The starting design is a 79-residue minibinder with three helices, all of which rest against its target, a DUF4367 domain-containing protein from Gammaproteobacteria. Every structure and binding outcome described here is predicted by computation rather than measured.

Target sequence: MDRNGIKSQYEISKPGYGDGYNVSLKLADDSLLVGFISNKEDAAIRIEQIREFGNAESNYHIYEMEEEESFYFMLSMNGSMSRDNILASSDMFDSRSELESIIKNVVRESQTTRIIDSTEI

Starting binder: SKKLKKMVRTLLPAAIFFVARLPDEDELTEEESKEIIRNAMERAESVLGPGISRADLNYIAKEAVIAGFKEFKKIKKQQ

Predicted complex (target, then binder):
Amino acid sequence: MDRNGIKSQYEISKPGYGDGYNVSLKLADDSLLVGFISNKEDAAIRIEQIREFGNAESNYHIYEMEEEESFYFMLSMNGSMSRDNILASSDMFDSRSELESIIKNVVRESQTTRIIDSTEI
Amino acid sequence: SKKLKKMVRTLLPAAIFFVARLPDEDELTEEESKEIIRNAMERAESVLGPGISRADLNYIAKEAVIAGFKEFKKIKKQQ
């Protein structure tokens, strides 16, 4: 069924194994932010952090993984990469310019207030 | 094998993020390392789906974690 896909939303889902939760930001065609969170209260906190810091391109850091000839980004709270500041990461992309375009979309779409919790049975 | 290498490759972004929130590799006790691998196997299965033997899952989780620590150490040096 071709329904209007949700353009952007945070999703909380149950992994096939384990007790935690997967949290992601889903864009129209992509799932760009990946996190595994131990409980739903922390998932909500992480989503708010991503909203707070994800609105500035300067918080997105692009890295090349040279052996894969690909690029990814990490979102941090203050533009530096320390253990406690890292909020999310992207998938791998073959082009730096494509990734830069995706960052612009994520800056905008991270502000969505939609949260879908697919763990409700 | 080629199939297992693809699975590890698929896990790389998630593994980097996972290890980013862990103690440095050289600060881990043997027991902490075992628990980290157990958690990584759960996350790998969550990403890759069911149907992977436990031995294969253990292998790909270990390889992904090793690659994640290596990449994250590189990222920290670039700051």

The binder covers a surface made mostly of strands and loops. In helix 1, Pro13 lies against target Asp91 and Met92, Ile16 against target Tyr72 and Met74, and Phe17 on a patch that includes target Val34, Ile86 and Leu87. Helix 2 reaches the target loop around Tyr17, while helix 3 meets target Met65, Tyr72 and Met81. Each trial makes one substitution in the parent, meaning the best binder design so far.

Q: What does Arg21Glu, in helix 1, do to the design?

A: It scores about level with the parent. Arg21 hydrogen-bonds to the backbone of target Ile86 but sits near the like charge of target Arg46. Glutamate gives up that bond and forms a salt bridge with Arg46, so the gain and loss may offset each other. The parent stays.

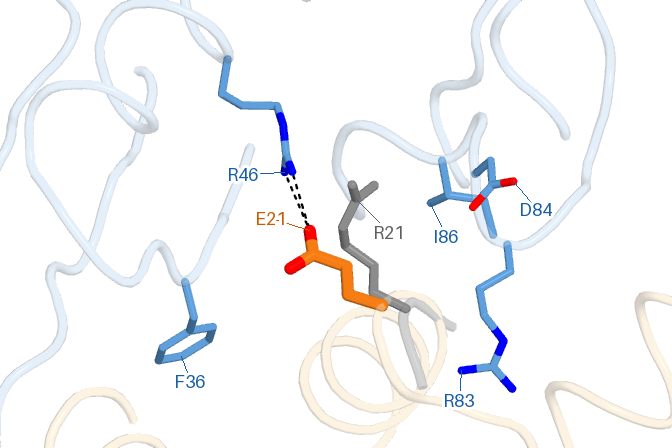
Arg21Glu, with the old side chain in gray, the new one in orange, and target residues including Arg46, Arg83 and Ile86 in blue. In every panel, a dashed line is a polar contact in that particular model; the description keeps to bonds found in a majority of the models.

Q: How does Glu42Gln, in helix 2, fare?

A: Predicted binding is essentially unchanged, and Glu42 remains. Both side chains lie against target Tyr17 and Gly18. The neutral amide adds a hydrogen bond to the Tyr17 backbone, without evident benefit.

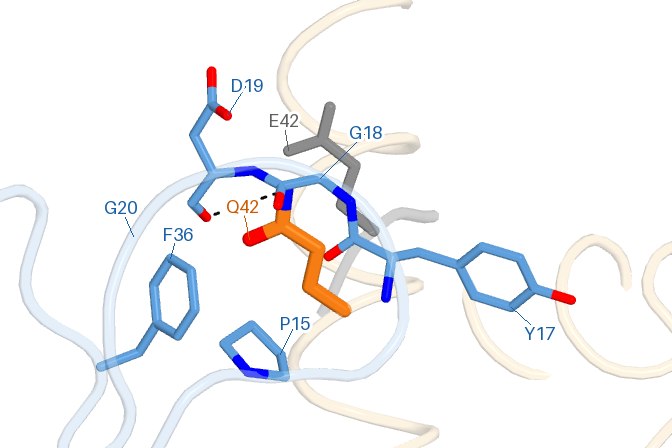
Glu42Gln beside target Pro15, Tyr17, Gly18 and Phe36.

Q: What happens with Arg21Phe?

A: The variant scores much like the parent and is set aside. The ring rests on target Arg83, removing both the repulsion from target Arg46 and the bond to the target Ile86 backbone. This looks like another even trade.

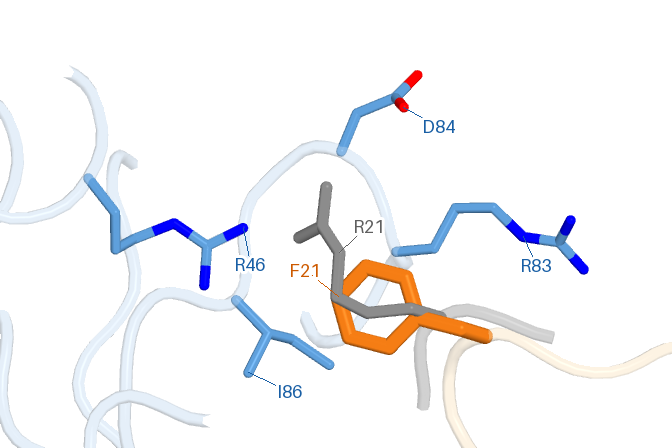
Arg21Phe with target Arg46, Arg83 and Ile86.

Q: What is the effect of Lys74Arg, in helix 3?

A: The two designs score about the same, so lysine stays. The positive charge is preserved, but a salt bridge with target Glu66 gives way to a hydrogen bond with the backbone of target Glu64.

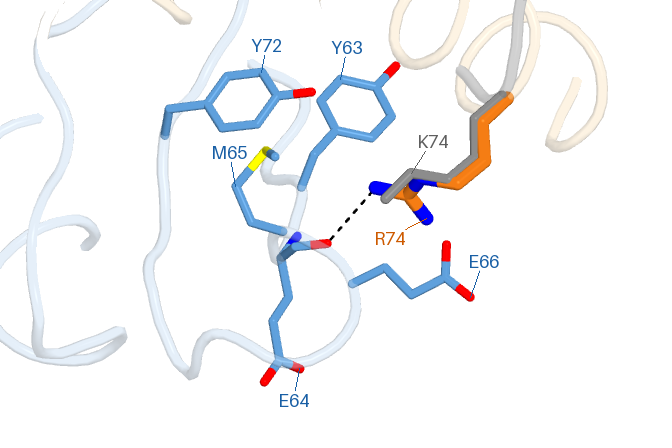
Lys74Arg near target Glu64, Met65 and Glu66.

Q: How does Arg43Ile, in helix 2, compare with the parent?

A: It is expected to bind about as well and is not kept. Both residues lean on target Phe36, a contact that apparently needs no positive charge.

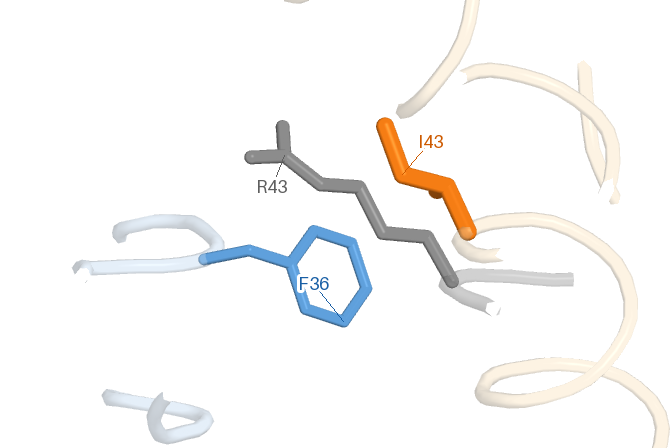
Arg43Ile next to target Phe36.

Q: What follows from Ile16Val, in helix 1?

A: The variant scores above the parent and replaces it. Isoleucine touches target Tyr72 and Met74, whereas valine, one carbon smaller, keeps only Met74. Nearby, binder Pro13 now reaches target Tyr72 and binder Leu12 reaches target Met92, although some packing on target Glu68 and Asp91 is lost. The smaller side chain may let the helix settle more comfortably.

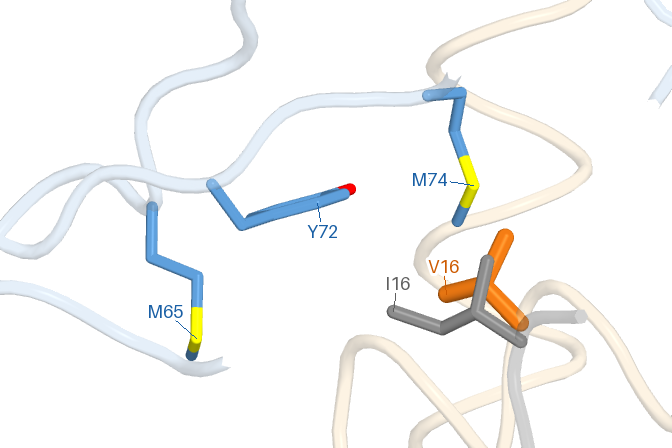
Ile16Val with target Met65, Tyr72 and Met74.

Q: How does the design respond to Met41Arg, in helix 2?

A: It is expected to be a weaker binder, so Met41 stays. Neither residue holds a steady contact with the target, and a salt bridge even appears between binder Asp24 and target Arg83. The contacts do not explain the decline.

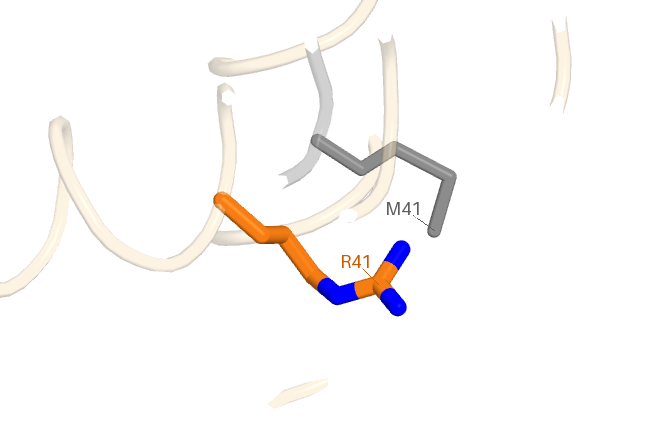
Met41Arg, with no target residue near enough to be drawn.

Q: What comes of Phe72Tyr, in helix 3?

A: Expected binding hardly moves, and the parent is retained. Phenylalanine only grazes target Met81, while tyrosine hydrogen-bonds to its backbone. A polar group must shed water to make such a bond, which may cancel the benefit.

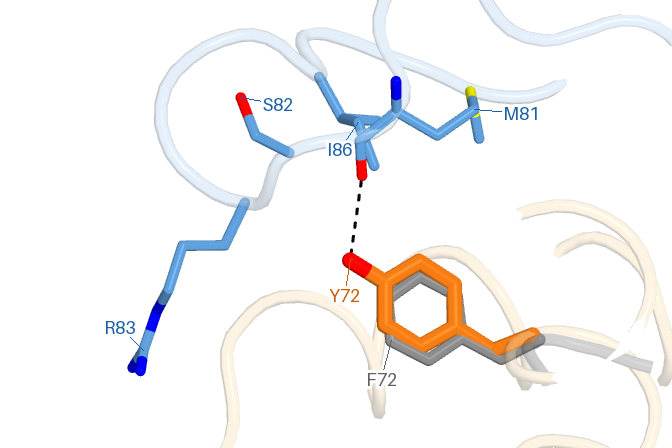
Phe72Tyr beside target Met81, Ser82, Arg83 and Ile86.

Q: What does Ser46Glu, in helix 2, do?

A: It scores far above the parent and is carried forward. Serine touches and hydrogen-bonds to target Asn22, which glutamate only brushes, so the local contacts do not account for the gain. Elsewhere, binder Pro13, Val16 and Phe17 pick up target Asp91, Met81 and Leu33, respectively, while binder Arg43 and Glu71 lose some packing. A shift in how the whole binder sits may be responsible.

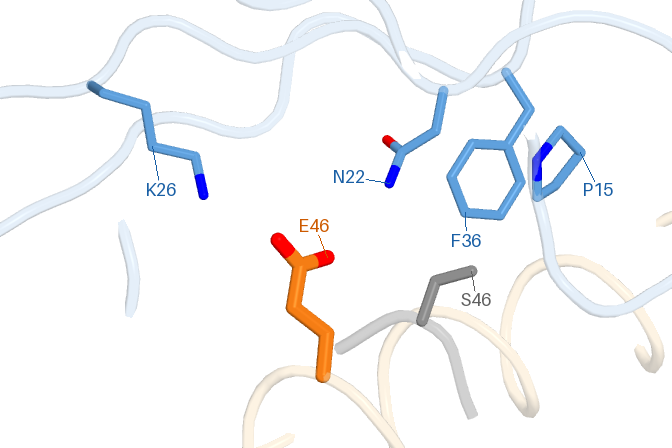
Ser46Glu with target Pro15, Asn22, Lys26 and Phe36.

Q: Where does Leu57Val, in helix 3, leave the design?

A: It scores far below the parent and is dropped. Leucine lightly touches target Tyr17, and the shorter valine has no steady target contact. Binder Phe17 and Phe18 also lose target Leu33, and binder Val16 loses target Met81, despite new contacts elsewhere. Valine branches close to the backbone and suits helices less well, so it may disturb the fold that positions these residues.

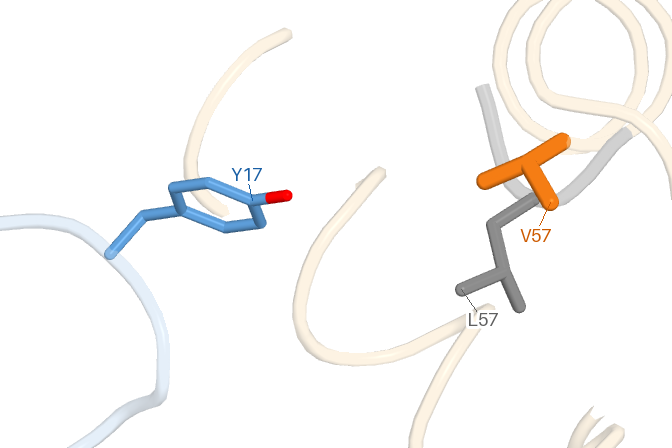
Leu57Val near target Tyr17.

Q: How does Pro13Met, in helix 1, turn out?

A: It roughly ties with the parent, which stays. Methionine lies against the same target residues as proline, namely Tyr72, Asp91 and Met92, suggesting that the site accepts a longer nonpolar side chain without rewarding it.

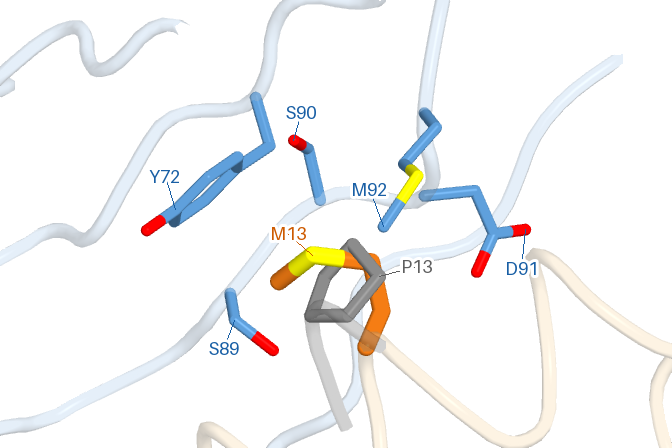
Pro13Met among target Tyr72, Asp91 and Met92.

Q: What is the result of Glu42Asp, in helix 2?

A: This variant is expected to be a stronger binder and becomes the parent. Glutamate rests on target Pro15, Tyr17 and Phe36 and hydrogen-bonds to the backbone of target Gly16 and Tyr17. Aspartate keeps all of these, adding packing on Gly16 and a bond to the target Gly18 backbone. Binder Arg43 also gains target Ser31 and Leu33, though binder Glu45 loses its bond to target Tyr17. Since glutamine made no difference in an earlier parent, the shorter reach probably matters, fitting the carboxylate more snugly to the loop backbone.

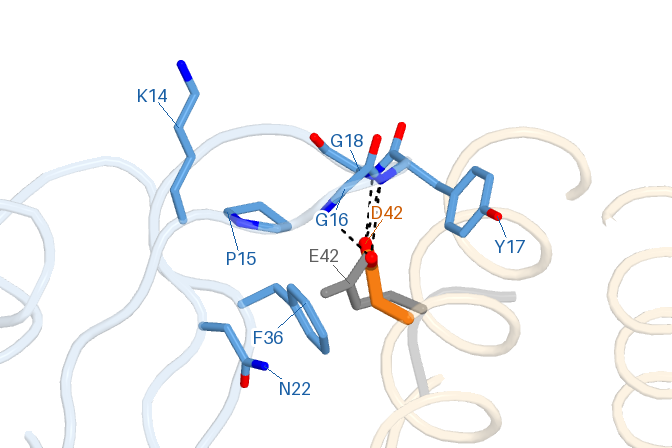
Glu42Asp with target Pro15, Gly16, Tyr17, Gly18 and Phe36.

Q: What happens with Pro13Arg?

A: The design is expected to be a far weaker binder, so proline stays. Arginine forms a salt bridge with target Asp91 and touches target Leu33 and Ser90, but abandons target Tyr72 and Met92. Binder Leu12, Val16 and Phe17 each trade a target methionine for another partner. Given that methionine is tolerated at position 13, the likely problem is a bulky charged group upsetting nonpolar packing.

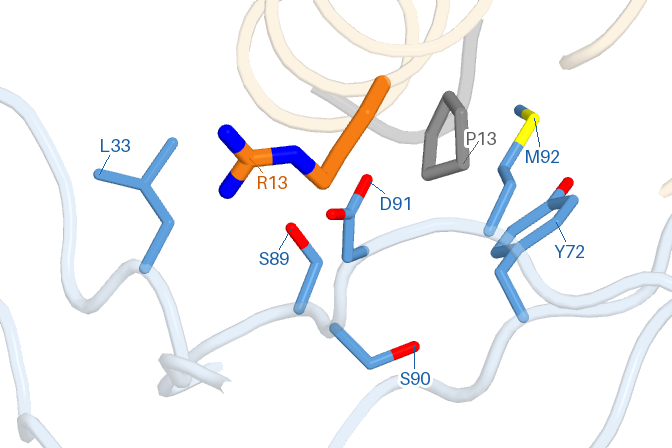
Pro13Arg with target Leu33, Tyr72, Ser90, Asp91 and Met92.

Q: How does Glu71Trp, in helix 3, fare?

A: It scores below the parent and is discarded. Tryptophan, like glutamate, touches target Met65 and hydrogen-bonds to target Tyr72, and it also reaches target Glu64. These contacts offer no clear cause, though a large ring may suit the spot less well than a flexible acid.

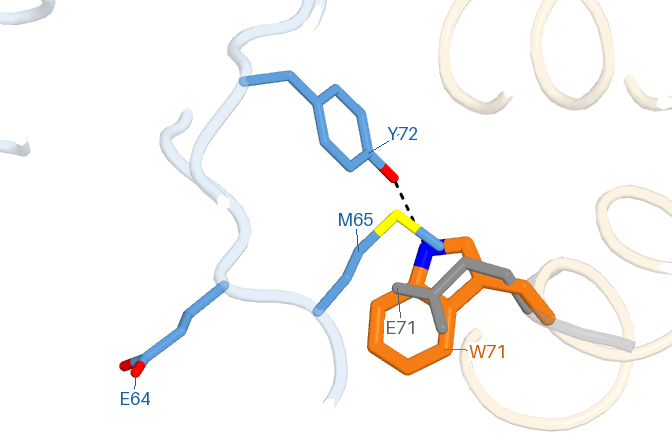
Glu71Trp beside target Glu64, Met65 and Tyr72.

Q: What is the effect of Arg9Met, in helix 1?

A: There is no clear change in predicted binding, and Arg9 remains. Its salt bridge with target Glu68 is exchanged for nonpolar contact with target Met65, which seems to serve about equally well.

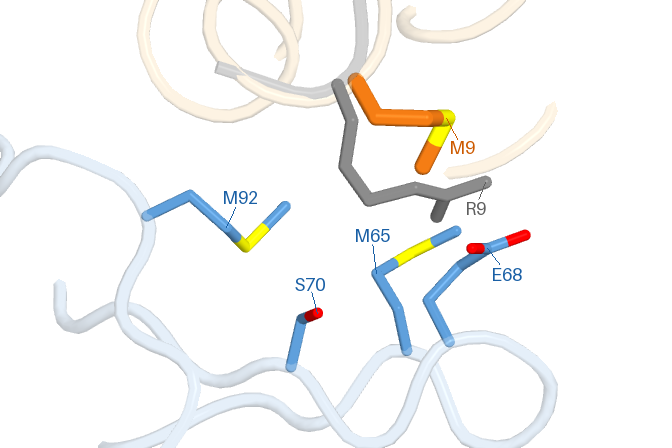
Arg9Met near target Met65, Glu68, Ser70 and Met92.

Q: How does Arg21Gln compare?

A: It scores on a par with the parent and is not adopted. In this parent, arginine lies against target Arg83 and Ile86 and bonds to their backbones, still close to the positive target Arg46. Glutamine barely reaches any of them. Relief from repulsion may again balance the lost contacts.

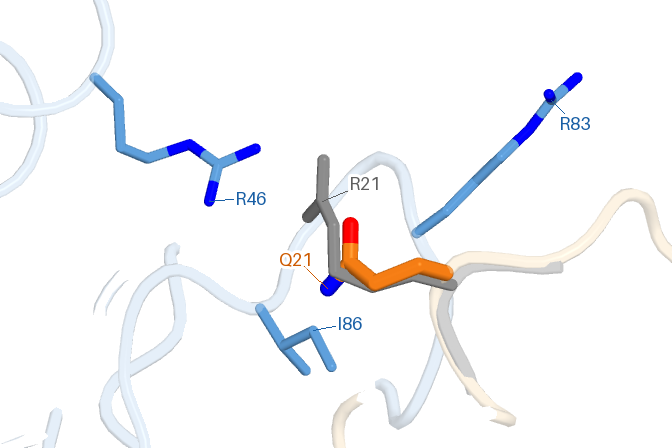
Arg21Gln with target Arg46, Arg83 and Ile86.

Q: What comes of Pro13Ala?

A: Binding is predicted to be about the same, and the parent stands. Alanine keeps target Asp91 and Met92 but loses target Tyr72, which binder Val16 now touches. Together with the methionine and arginine variants, this suggests that nonpolar character matters more here than size.

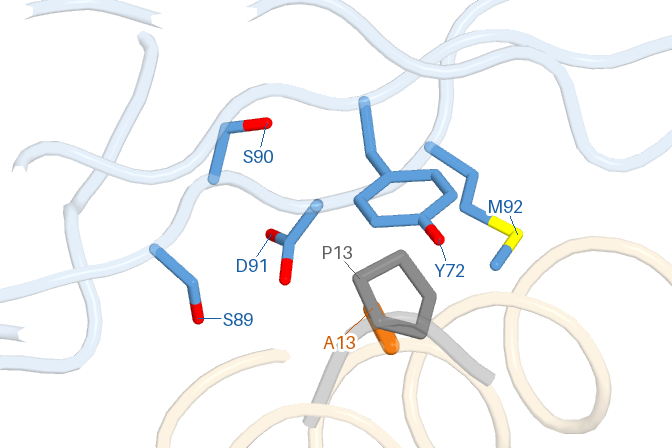
Pro13Ala beside target Tyr72, Asp91 and Met92.

Q: What does Val47Thr, in helix 2, do?

A: It scores close to the parent, so valine stays. The two similarly shaped side chains both just skim target Asp91, and the new hydroxyl finds no steady partner on the target.

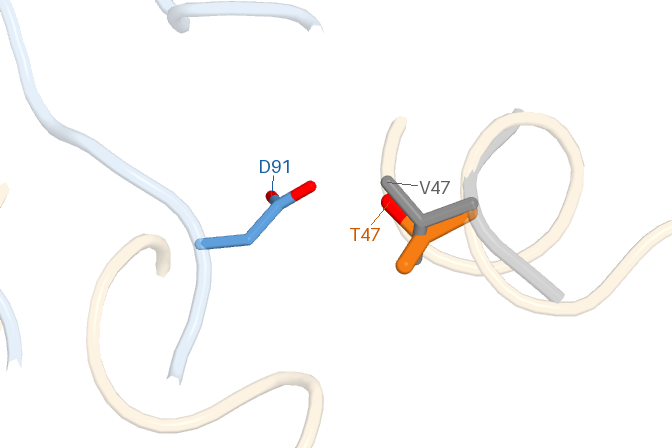
Val47Thr near target Asp91.

The best design overall carries Ile16Val, Glu42Asp and Ser46Glu. It scores far above the starting design, and its interface is predicted with confidence.

Final binder: SKKLKKMVRTLLPAAVFFVARLPDEDELTEEESKEIIRNAMDRAEEVLGPGISRADLNYIAKEAVIAGFKEFKKIKKQQ

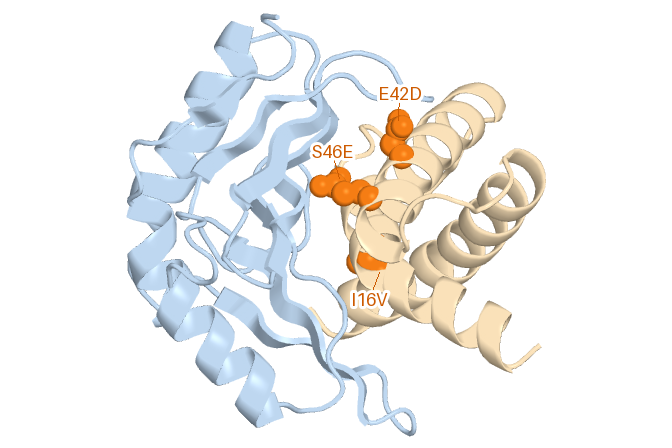
The final complex, with the target in pale blue, the binder in pale orange, and the side chains changed by Ile16Val, Glu42Asp and Ser46Glu as orange spheres.

Against this target, the predictions favor a nonpolar face on helix 1. Binder Leu12, Pro13, Val16, Phe17 and Phe18 cover a surface that includes target Leu33, Tyr72, Met74, Met81 and Met92, although positions 12, 17 and 18 are untested. Valine is preferred to isoleucine at position 16, and position 13 accepts proline, alanine or methionine.

On helix 2, the predictions favor aspartate at position 42, facing the backbone of the target loop from Gly16 to Gly18. They also favor glutamate at position 46, which in the final model hydrogen-bonds to target Asn22 and forms a salt bridge with target Lys26. Binder Met41 and Leu57, both against target Tyr17 in that model, appear worth keeping, as does binder Glu71 beside target Tyr72.

Binder positions 9, 21, 43, 47, 72 and 74 tolerate the substitutions tried, and a new hydrogen bond or salt bridge alone is no assurance of stronger predicted binding. The predictions argue against arginine at position 41 and tryptophan at 71, and most strongly against arginine at 13 and valine at 57.